# A Nanobody on a Zinc Finger Protein, Side Chain by Side Chain

The surface this nanobody covers on the small CPxCG-related zinc finger protein is a patchwork of loops, short strands and parts of helices. Nonpolar, aromatic and charged side chains all contribute to it. What should a binder offer in return?

Target sequence: MACSLCRSEQLAFPVPDVAREHLPDDRPGAALCTRCLAVEPVDDPPPERPVFSGSIPGFPDGEAGAIVACLFALVDSLALYRAEISALASEAERRGVDVLLLVDRLASTDGVEPYFDVSRRSRQLAQLLYE

Starting nanobody: QWQLVESGGGLVQAGGSLRLSCTASGFTVSDSLMGWYRQTAGNEREWVAWIYRSGREIYADSVKGRFTISRDNAKNTVYLQMNSLKPEDTAVYYCAAFEDMWRKGLGGIYWGQGTPVTVSS

Modelled complex:
């Protein structure tokens, strides 16, 4: 399955229950691009979650990774989804993920070219999460 | 409602330069991730460059140092300046704009009609 933005490989997964109420609709799945981190909804996701770190070095695995991917679906529209992004970030951080550190590390990872402006979105996320 | 119109393609000799333009209507180019893509026959579209809403630019490795993406917000236009052109840069070049992908799904990607570029050896 190819990313609509950069045509790179995507990792499809079912949206976790904890993340579903924070997405703008109730689509059952999502697909994370391994290069640009864009996240698109998927109507028929596979039943099992992929190993995210196998394709994206340093990306969180398990439910935490799926939650972070859902956050990345919304992050370029932060003004519209402030409460949703805050909730997803809290759920990821409860599972041991430092969201701000992760975003900075991914931006400097070979083969990863985020679709969102990391410098701008990192500042906005820091303000949202600490204020 | 969102429309993109490319122009500036043509025939150019290797080592030459060409500037592509993409004029948008229905939205403001600085409110969207904008990009240039290219496609050769029988292949999928290949990413070339993006310009973020902030104005920061990012390039595919194959074009770094030779191509420059820019925008003119007053003209609602995005440019691709292509220098040191090689025959392998021959393709149809497409401008793209990306709306909120989650809300719109695949319908959130808007493409221009394409402008052909031929680089002769």
């Amino acid at each position: 399955m190819a990313c609509s933005l950069c045509r790179s490989e995507q990792l499809a997964f079912p949206v976790p229950d904890v993340a579903r109420e924070h997405l703008p609709d109730d689509r059952p799945g999502a697909a994370l691009c391994t290069r640009c981190l864009a996240v698109e909804p998927v109507d028929d996701p596979p039943p099992e979650r992929p190993v995210f770190s196998g394709s994206i070095p340093g990306f969180p695995d398990g439910e935490a990774g799926a939650i972070v991917a859902c956050l990345f679906a919304l992050v370029d529209s932060l003004a519209l989804y402030r409460a949703e992004i805050s909730a997803l970030a809290s759920e990821a951080e409860r599972r041991g993920v430092d969201v701000l550190l992760l975003v900075d590390r991914l931006a400097s990872t070979d083969g990863v070219e985020p679709y969102f402006d990391v410098s701008r979105r990192s500042r906005q996320l820091a303000q949202l999460l600490y204020e | 409602q969102w429309q993109l119109v490319e122009s500036g393609g043509g025939l150019v000799q290797a080592g030459g330069s060409l500037r592509l333009s993409c004029t948008a209507s229905g939205f403001t180019v600085s409110d969207s991730l904008m990009g240039w893509y290219r496609q050769t026959a029988g292949n999928e579209r290949e990413w070339v460059a993006w310009i973020y809403r902030s104005g920061r630019e990012i390039y595919a490795d194959s074009v770094k140092g030779r191509f420059t993406i820019s925008r003119d917000n007053a003209k609602n236009t995005v440019y691709l300046q292509m220098n040191s052109l090689k025959p392998e840069d021959t393709a149809v070049y497409y401008c793209a704009a990306f709306e909120d992908m989650w809300r719109k799904g695949l319908g959130g990607i808007y493409w221009g009609q394409g402008t052909p570029v031929t680089v002769s050896s």

Because the structures are modeled, every effect on binding described here is a prediction rather than a measurement. Residues are numbered sequentially along each chain, without an antibody numbering scheme. All mutations are in the binder, whose variable loops are CDR1, CDR2 and CDR3. Each design is built from and compared with the reference, the best design so far, beginning with the starting nanobody.

## CDR2 and its neighboring loops

Problem: The starting nanobody has no reliable placement on the target, so the contacts of its CDR2 residue Y52 are unknown. What does Y52N, trading the aromatic ring for a small amide, do?

Solution: It is predicted to destabilize the complex. The placement stays uncertain, though lost aromatic surface is a plausible cause.

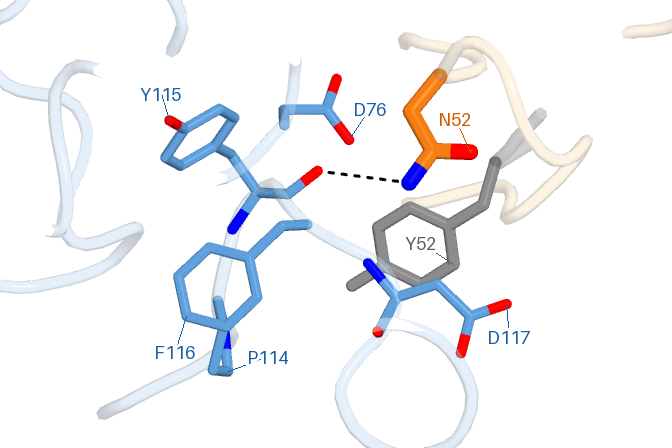
Y52N, with the old side chain in gray, the new one in orange, and target D76 and P114 to D117 in blue. Dashes in these pictures mark polar contacts in a single prediction; the description keeps to bonds found in a majority of the models.

Problem: How does Y52A fare, leaving only a methyl group at the same position?

Solution: This design underperforms in silico and also lacks a settled position. Both a polar and a nonpolar replacement lose, suggesting that the large ring itself matters.

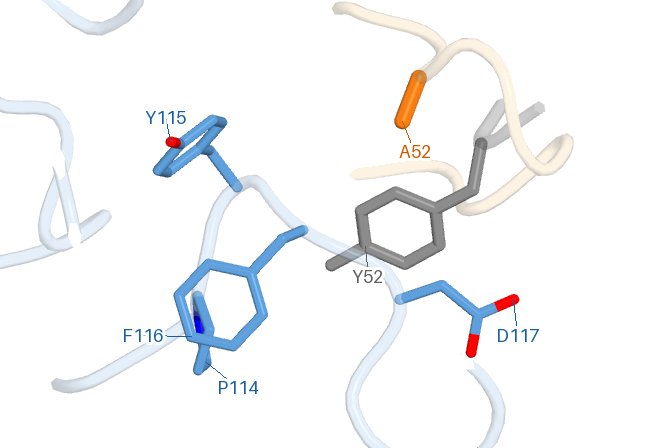
Y52A beside target P114, Y115, F116 and D117.

Problem: Binder L33 lies in CDR1, its contacts likewise unknown. What follows from enlarging it with L33W?

Solution: The mutation is computed to be unfavorable. The indole may be too bulky, but there is no dependable geometry to confirm this.

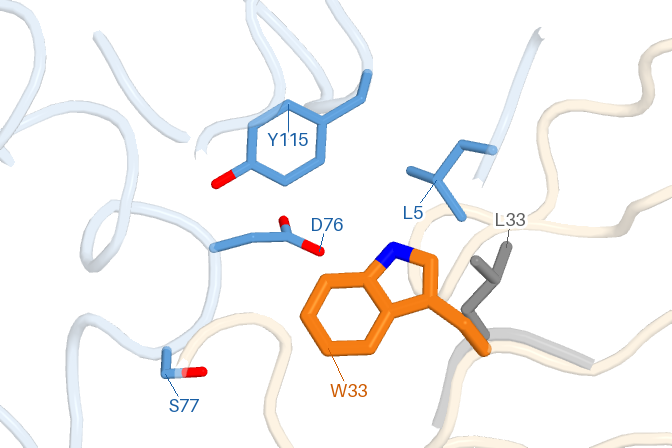
L33W, with the old binder laid onto the new pose, near target L5, D76, S77 and Y115.

Problem: In CDR3, W102L swaps a tryptophan with no assignable partners for a smaller hydrophobic residue. Which way does the prediction move?

Solution: The design underperforms in silico. Its docking remains unresolved, so reduced packing area is only a guess at the reason.

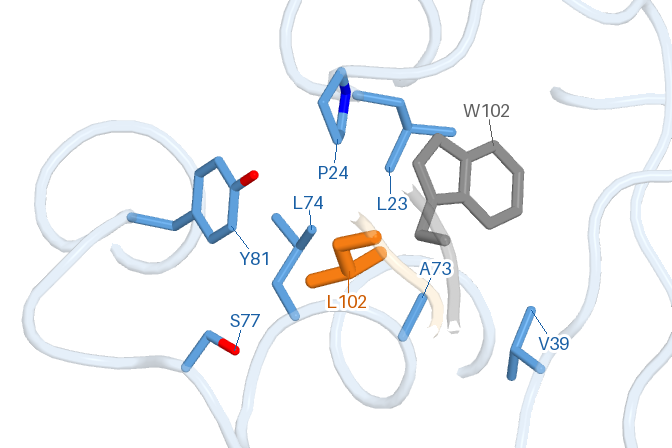
W102L among target L23, P24, V39, A73, L74, S77 and Y81.

Problem: R53S replaces a long, positive CDR2 side chain, also without known contacts, with a short hydroxyl-bearing one. What happens?

Solution: R53S is predicted to stabilize the complex and joins the reference. The binder now takes a well-defined position, with its S53 hydrogen-bonded to target R120. The arginine probably brought like charges together, whereas serine can accept a hydrogen bond from the target's positive group.

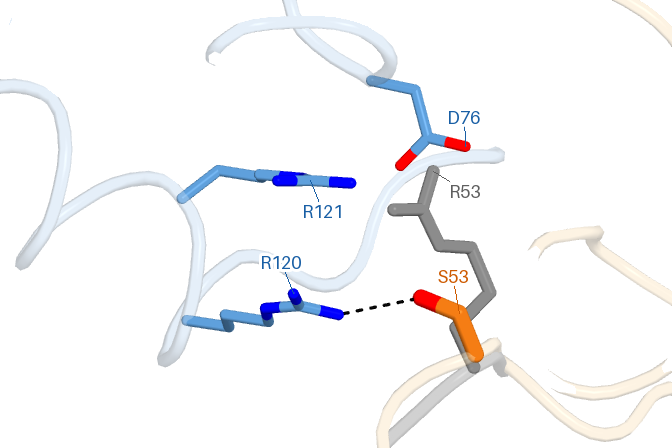
R53S near target D76, R120 and R121.

## Along CDR3

Problem: Binder W102 now rests against target L23, P24, D25, A30, V39, E40, P41 and A73, and hydrogen-bonds to the V39 backbone. What does W102I do here?

Solution: It is predicted to destabilize the complex greatly, and the defined placement disappears. Isoleucine is hydrophobic, but probably cannot replace the indole's broad face and NH donor.

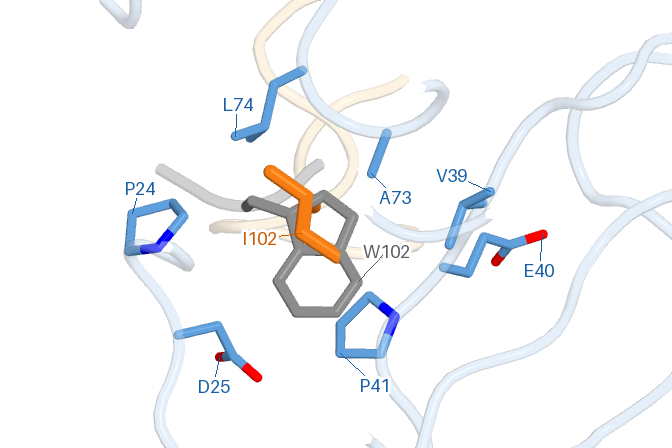
W102I among target P24, D25, V39, E40, P41, A73 and L74.

Problem: Binder D100 lies against target Y81 and hydrogen-bonds to it. How does D100L, similar in shape but nonpolar, compare?

Solution: It underperforms by a wide margin in silico, leaving no trustworthy arrangement. A carboxylate is a good acceptor for a tyrosine hydroxyl, and leucine's inability to play that role likely matters.

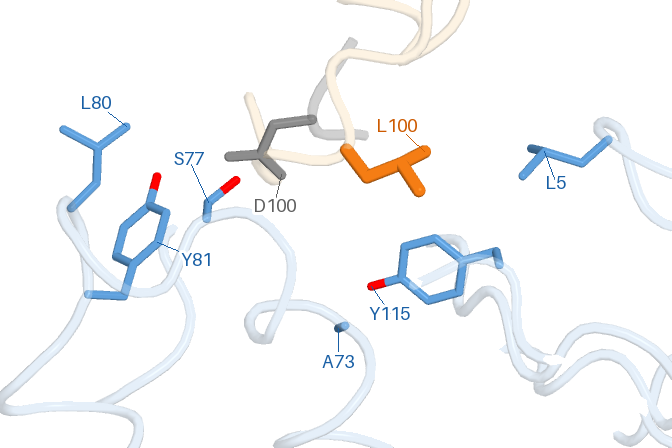
D100L near target L5, A73, S77, L80, Y81 and Y115.

Problem: Binder L106 makes no lasting contact with the target. What comes of removing its side chain with L106G?

Solution: The mutation is computed to be highly favorable, so the reference becomes R53S/L106G. G106 has no persistent target partner either, but binder W102 gains a backbone-to-backbone hydrogen bond with target D25. Glycine permits backbone angles that other residues resist, which may let CDR3 seat itself better.

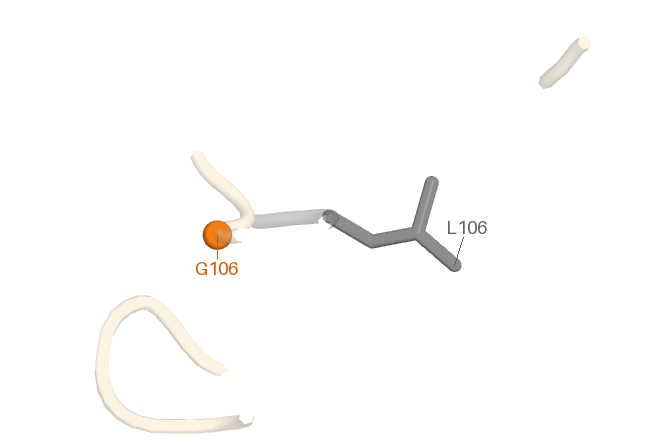
L106G, with no target residue close enough to draw.

## Across the three loops

Problem: In this reference, CDR1 residue L33 only grazes target L5 and Y115. What is the effect of L33F?

Solution: Phenylalanine is predicted to destabilize the complex severely, and the binder's position becomes uncertain. Together with L33W, this suggests too little room for an aromatic ring.

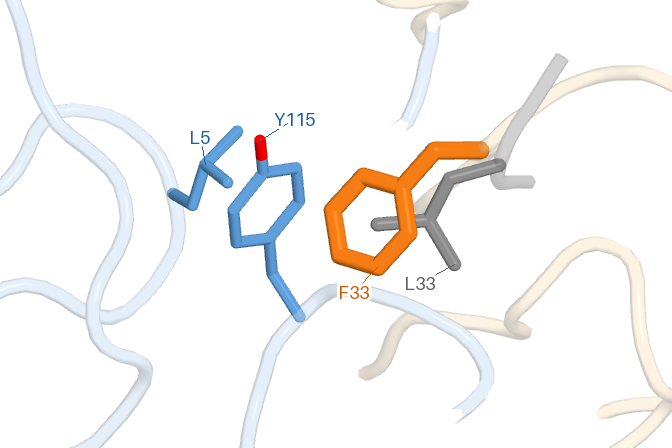
L33F beside target L5 and Y115.

Problem: CDR2 residue E57 has no consistent target contact. Does removing its charge with E57A matter?

Solution: The mutation is computed to be about neutral and is not carried forward. Alanine does not engage the target either, so this side chain probably contributes little.

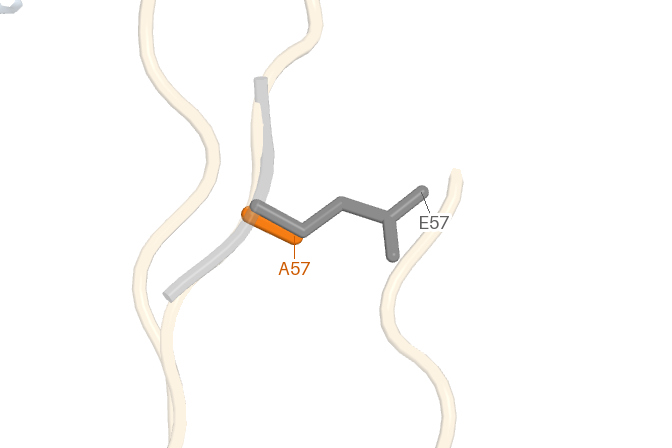
E57A, with no target residue within drawing distance.

Problem: D100V puts a compact, branched side chain where the binder's aspartate touches and hydrogen-bonds to target Y81. How does it fare?

Solution: It is computed to be strongly unfavorable, and no clear binding geometry emerges. Valine and leucine differ in size yet both lose, pointing to the missing polar interaction.

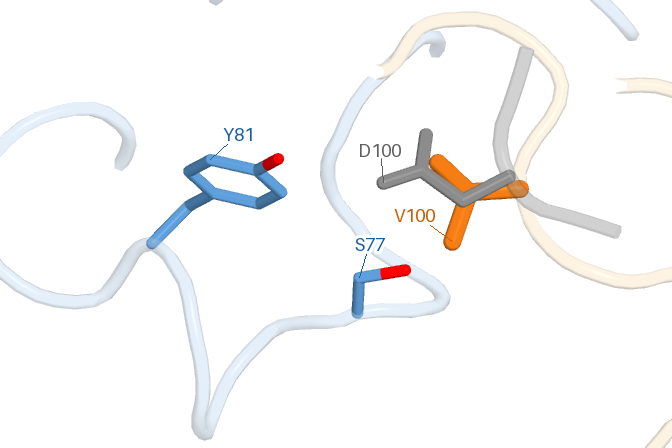
D100V beside target S77 and Y81.

Problem: CDR3 residue M101 leans on target E40. What happens with the shorter, polar side chain of M101N?

Solution: In silico, the design underperforms heavily and cannot be placed reliably. Methionine's reach and nonpolar surface may be what counts, since even glutamate offers methylene groups to pack against.

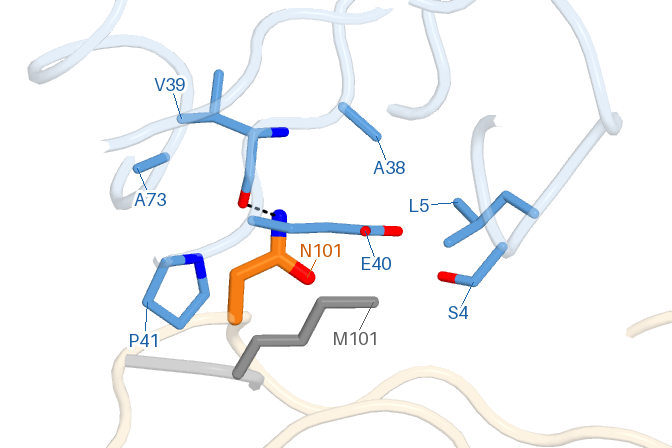
M101N near target S4, L5, A38 to P41, and A73.

Problem: CDR1 residue S32 has no regular partner on the target. What does the nonpolar substitution S32V bring?

Solution: This design outperforms the reference in silico, making S32V/R53S/L106G the new reference. V32 forms no sustained target contact, so the contacts do not explain the gain. An effect on the shape of CDR1 is one possibility.

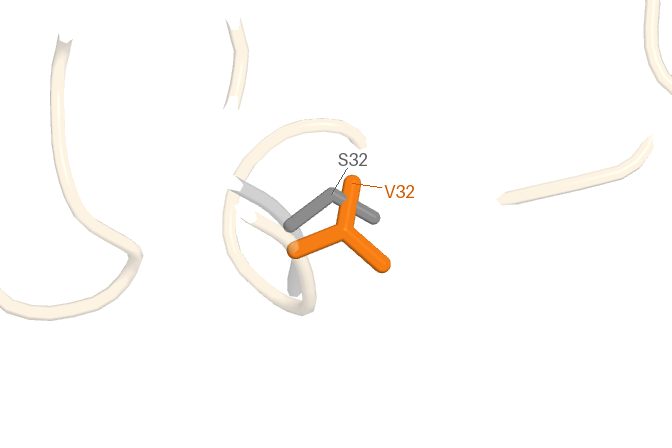
S32V, with no target residue near enough to show.

## The contact faces of CDR3 and CDR2

Problem: Binder D100 still holds its hydrogen bond to target Y81. What if D100R lengthens the side chain and reverses its charge?

Solution: The mutation is predicted to destabilize the complex greatly. R100 lies against target S77 and L80 instead of Y81. Binder M101 gains packing with target L5 and A38, while binder R56 loses its packing with target D117. Binder W102 gives up its hydrogen bonds to the backbones of target D25 and V39, forming a different one to D25. Arginine seems to shift the interface, and the new contacts apparently do not repay the losses.

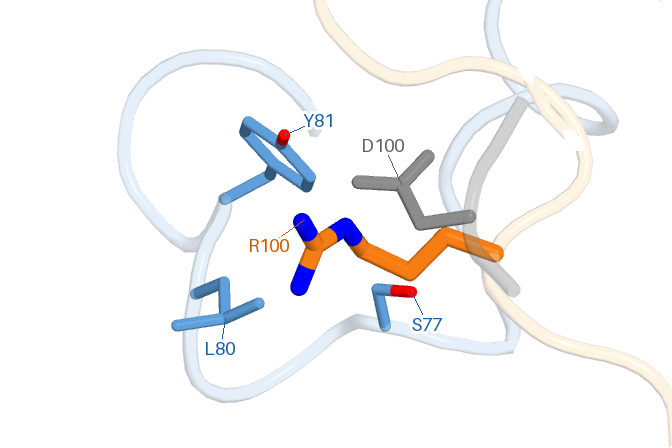
D100R beside target S77, L80 and Y81.

Problem: In the reference, binder W102 fills a pocket lined by target L23 to D25, A30, V39 to P41, A73 and L74, bonding to the D25 and V39 backbones. How does W102K suit this mix of acidic and nonpolar residues?

Solution: Lysine is computed to be very unfavorable, and the docking becomes indefinite. Despite the nearby acids, a thin, charged chain is probably a poor filling for a largely nonpolar pocket.

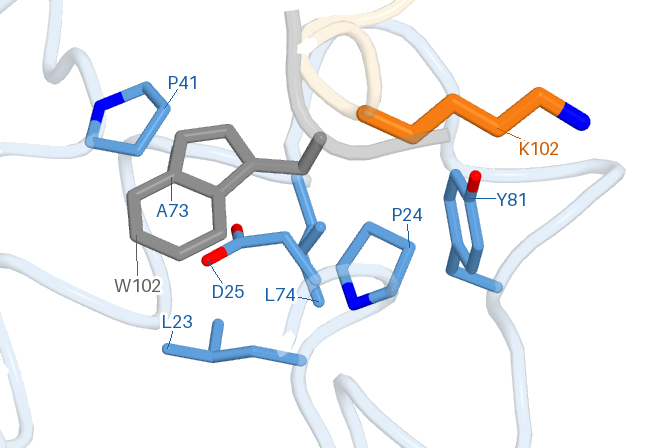
W102K among target L23, P24, D25, P41, A73, L74 and Y81.

Problem: CDR2 residue S54 hydrogen-bonds to target D117. What results when S54K offers that aspartate a positive charge?

Solution: The design underperforms markedly in silico, with no convincing placement. Lysine may be too long for a close contact that serine fits, and target R120 nearby could repel it.

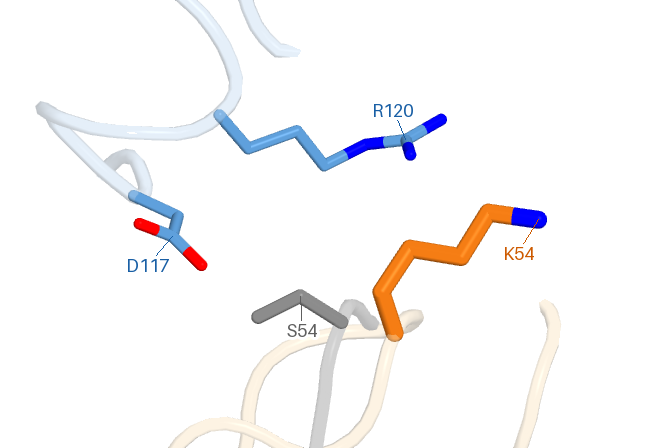
S54K beside target D117 and R120.

Problem: Binder W102 has a defined pocket and hydrogen bonds to target D25 and V39 in this reference. What does W102L do on this background?

Solution: It is predicted to destabilize the complex substantially, and the binder loses its clear orientation. Like isoleucine, leucine presumably underfills the pocket, and its side chain cannot donate a hydrogen bond.

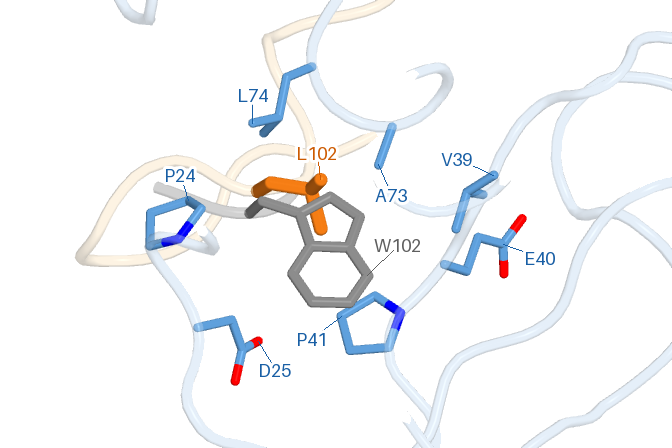
W102L among target P24, D25, V39, E40, P41, A73 and L74.

Problem: W102F puts a different aromatic ring into the same pocket. How does it compare with tryptophan?

Solution: It is computed to be strongly unfavorable. F102 keeps much of the packing and the backbone bond to target D25, but loses target A30, L74 and the hydrogen bond to the V39 backbone. The pocket appears to need the indole's size, its NH, or both.

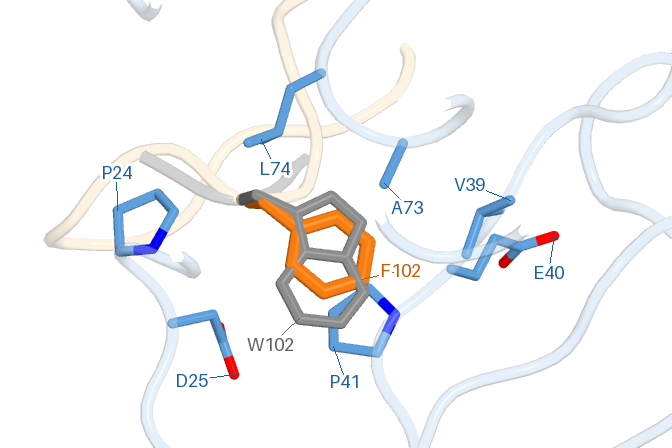
W102F among target P24, D25, V39, E40, P41, A73 and L74.

## The whole interface

The best design overall is S32V/R53S/L106G, which far outperforms the starting nanobody in silico and has a well-defined modeled interface.

Final nanobody: QWQLVESGGGLVQAGGSLRLSCTASGFTVSDVLMGWYRQTAGNEREWVAWIYSSGREIYADSVKGRFTISRDNAKNTVYLQMNSLKPEDTAVYYCAAFEDMWRKGGGGIYWGQGTPVTVSS

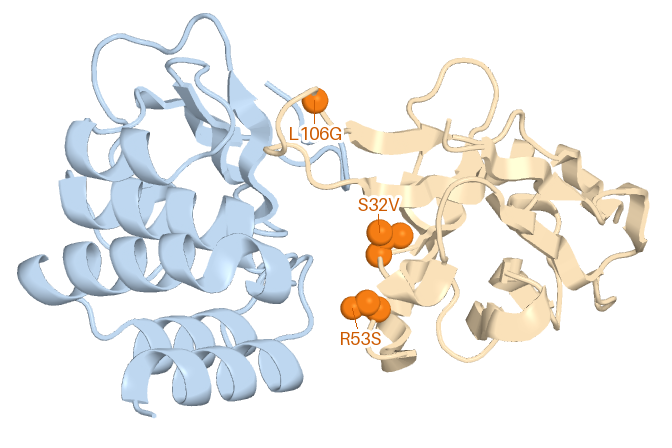
The final complex, with the target in pale blue, the binder in pale orange and the side chains changed by S32V/R53S/L106G as orange spheres.

What, then, does this target want? In CDR3, the predictions favor tryptophan at 102, filling the pocket around target P24, V39 and A73. Beside it, they favor aspartate at 100 to hydrogen-bond with target Y81, and methionine at 101 against target E40.

In CDR2, they favor tyrosine at 52, which in the final model lies along target Y115 to D117 and bonds to the P114 backbone. Small polar residues suit binder positions 53 and 54, near target R120 and D117, and binder R56 adds a salt bridge to D117.

Other modeled contacts are untested by mutation. Binder Y37, W50, F98 and I109 gather around target L5, and framework residue E44 pairs with target R7. Away from direct contact, the predictions favor glycine at binder position 106 and valine at 32, possibly through loop shape.

In the binder, the predictions argue against aromatic bulk at 33, small side chains at 52, long positive ones at 53 or 54, nonpolar or positive ones at 100, a short amide at 101, and every substitute tried for W102.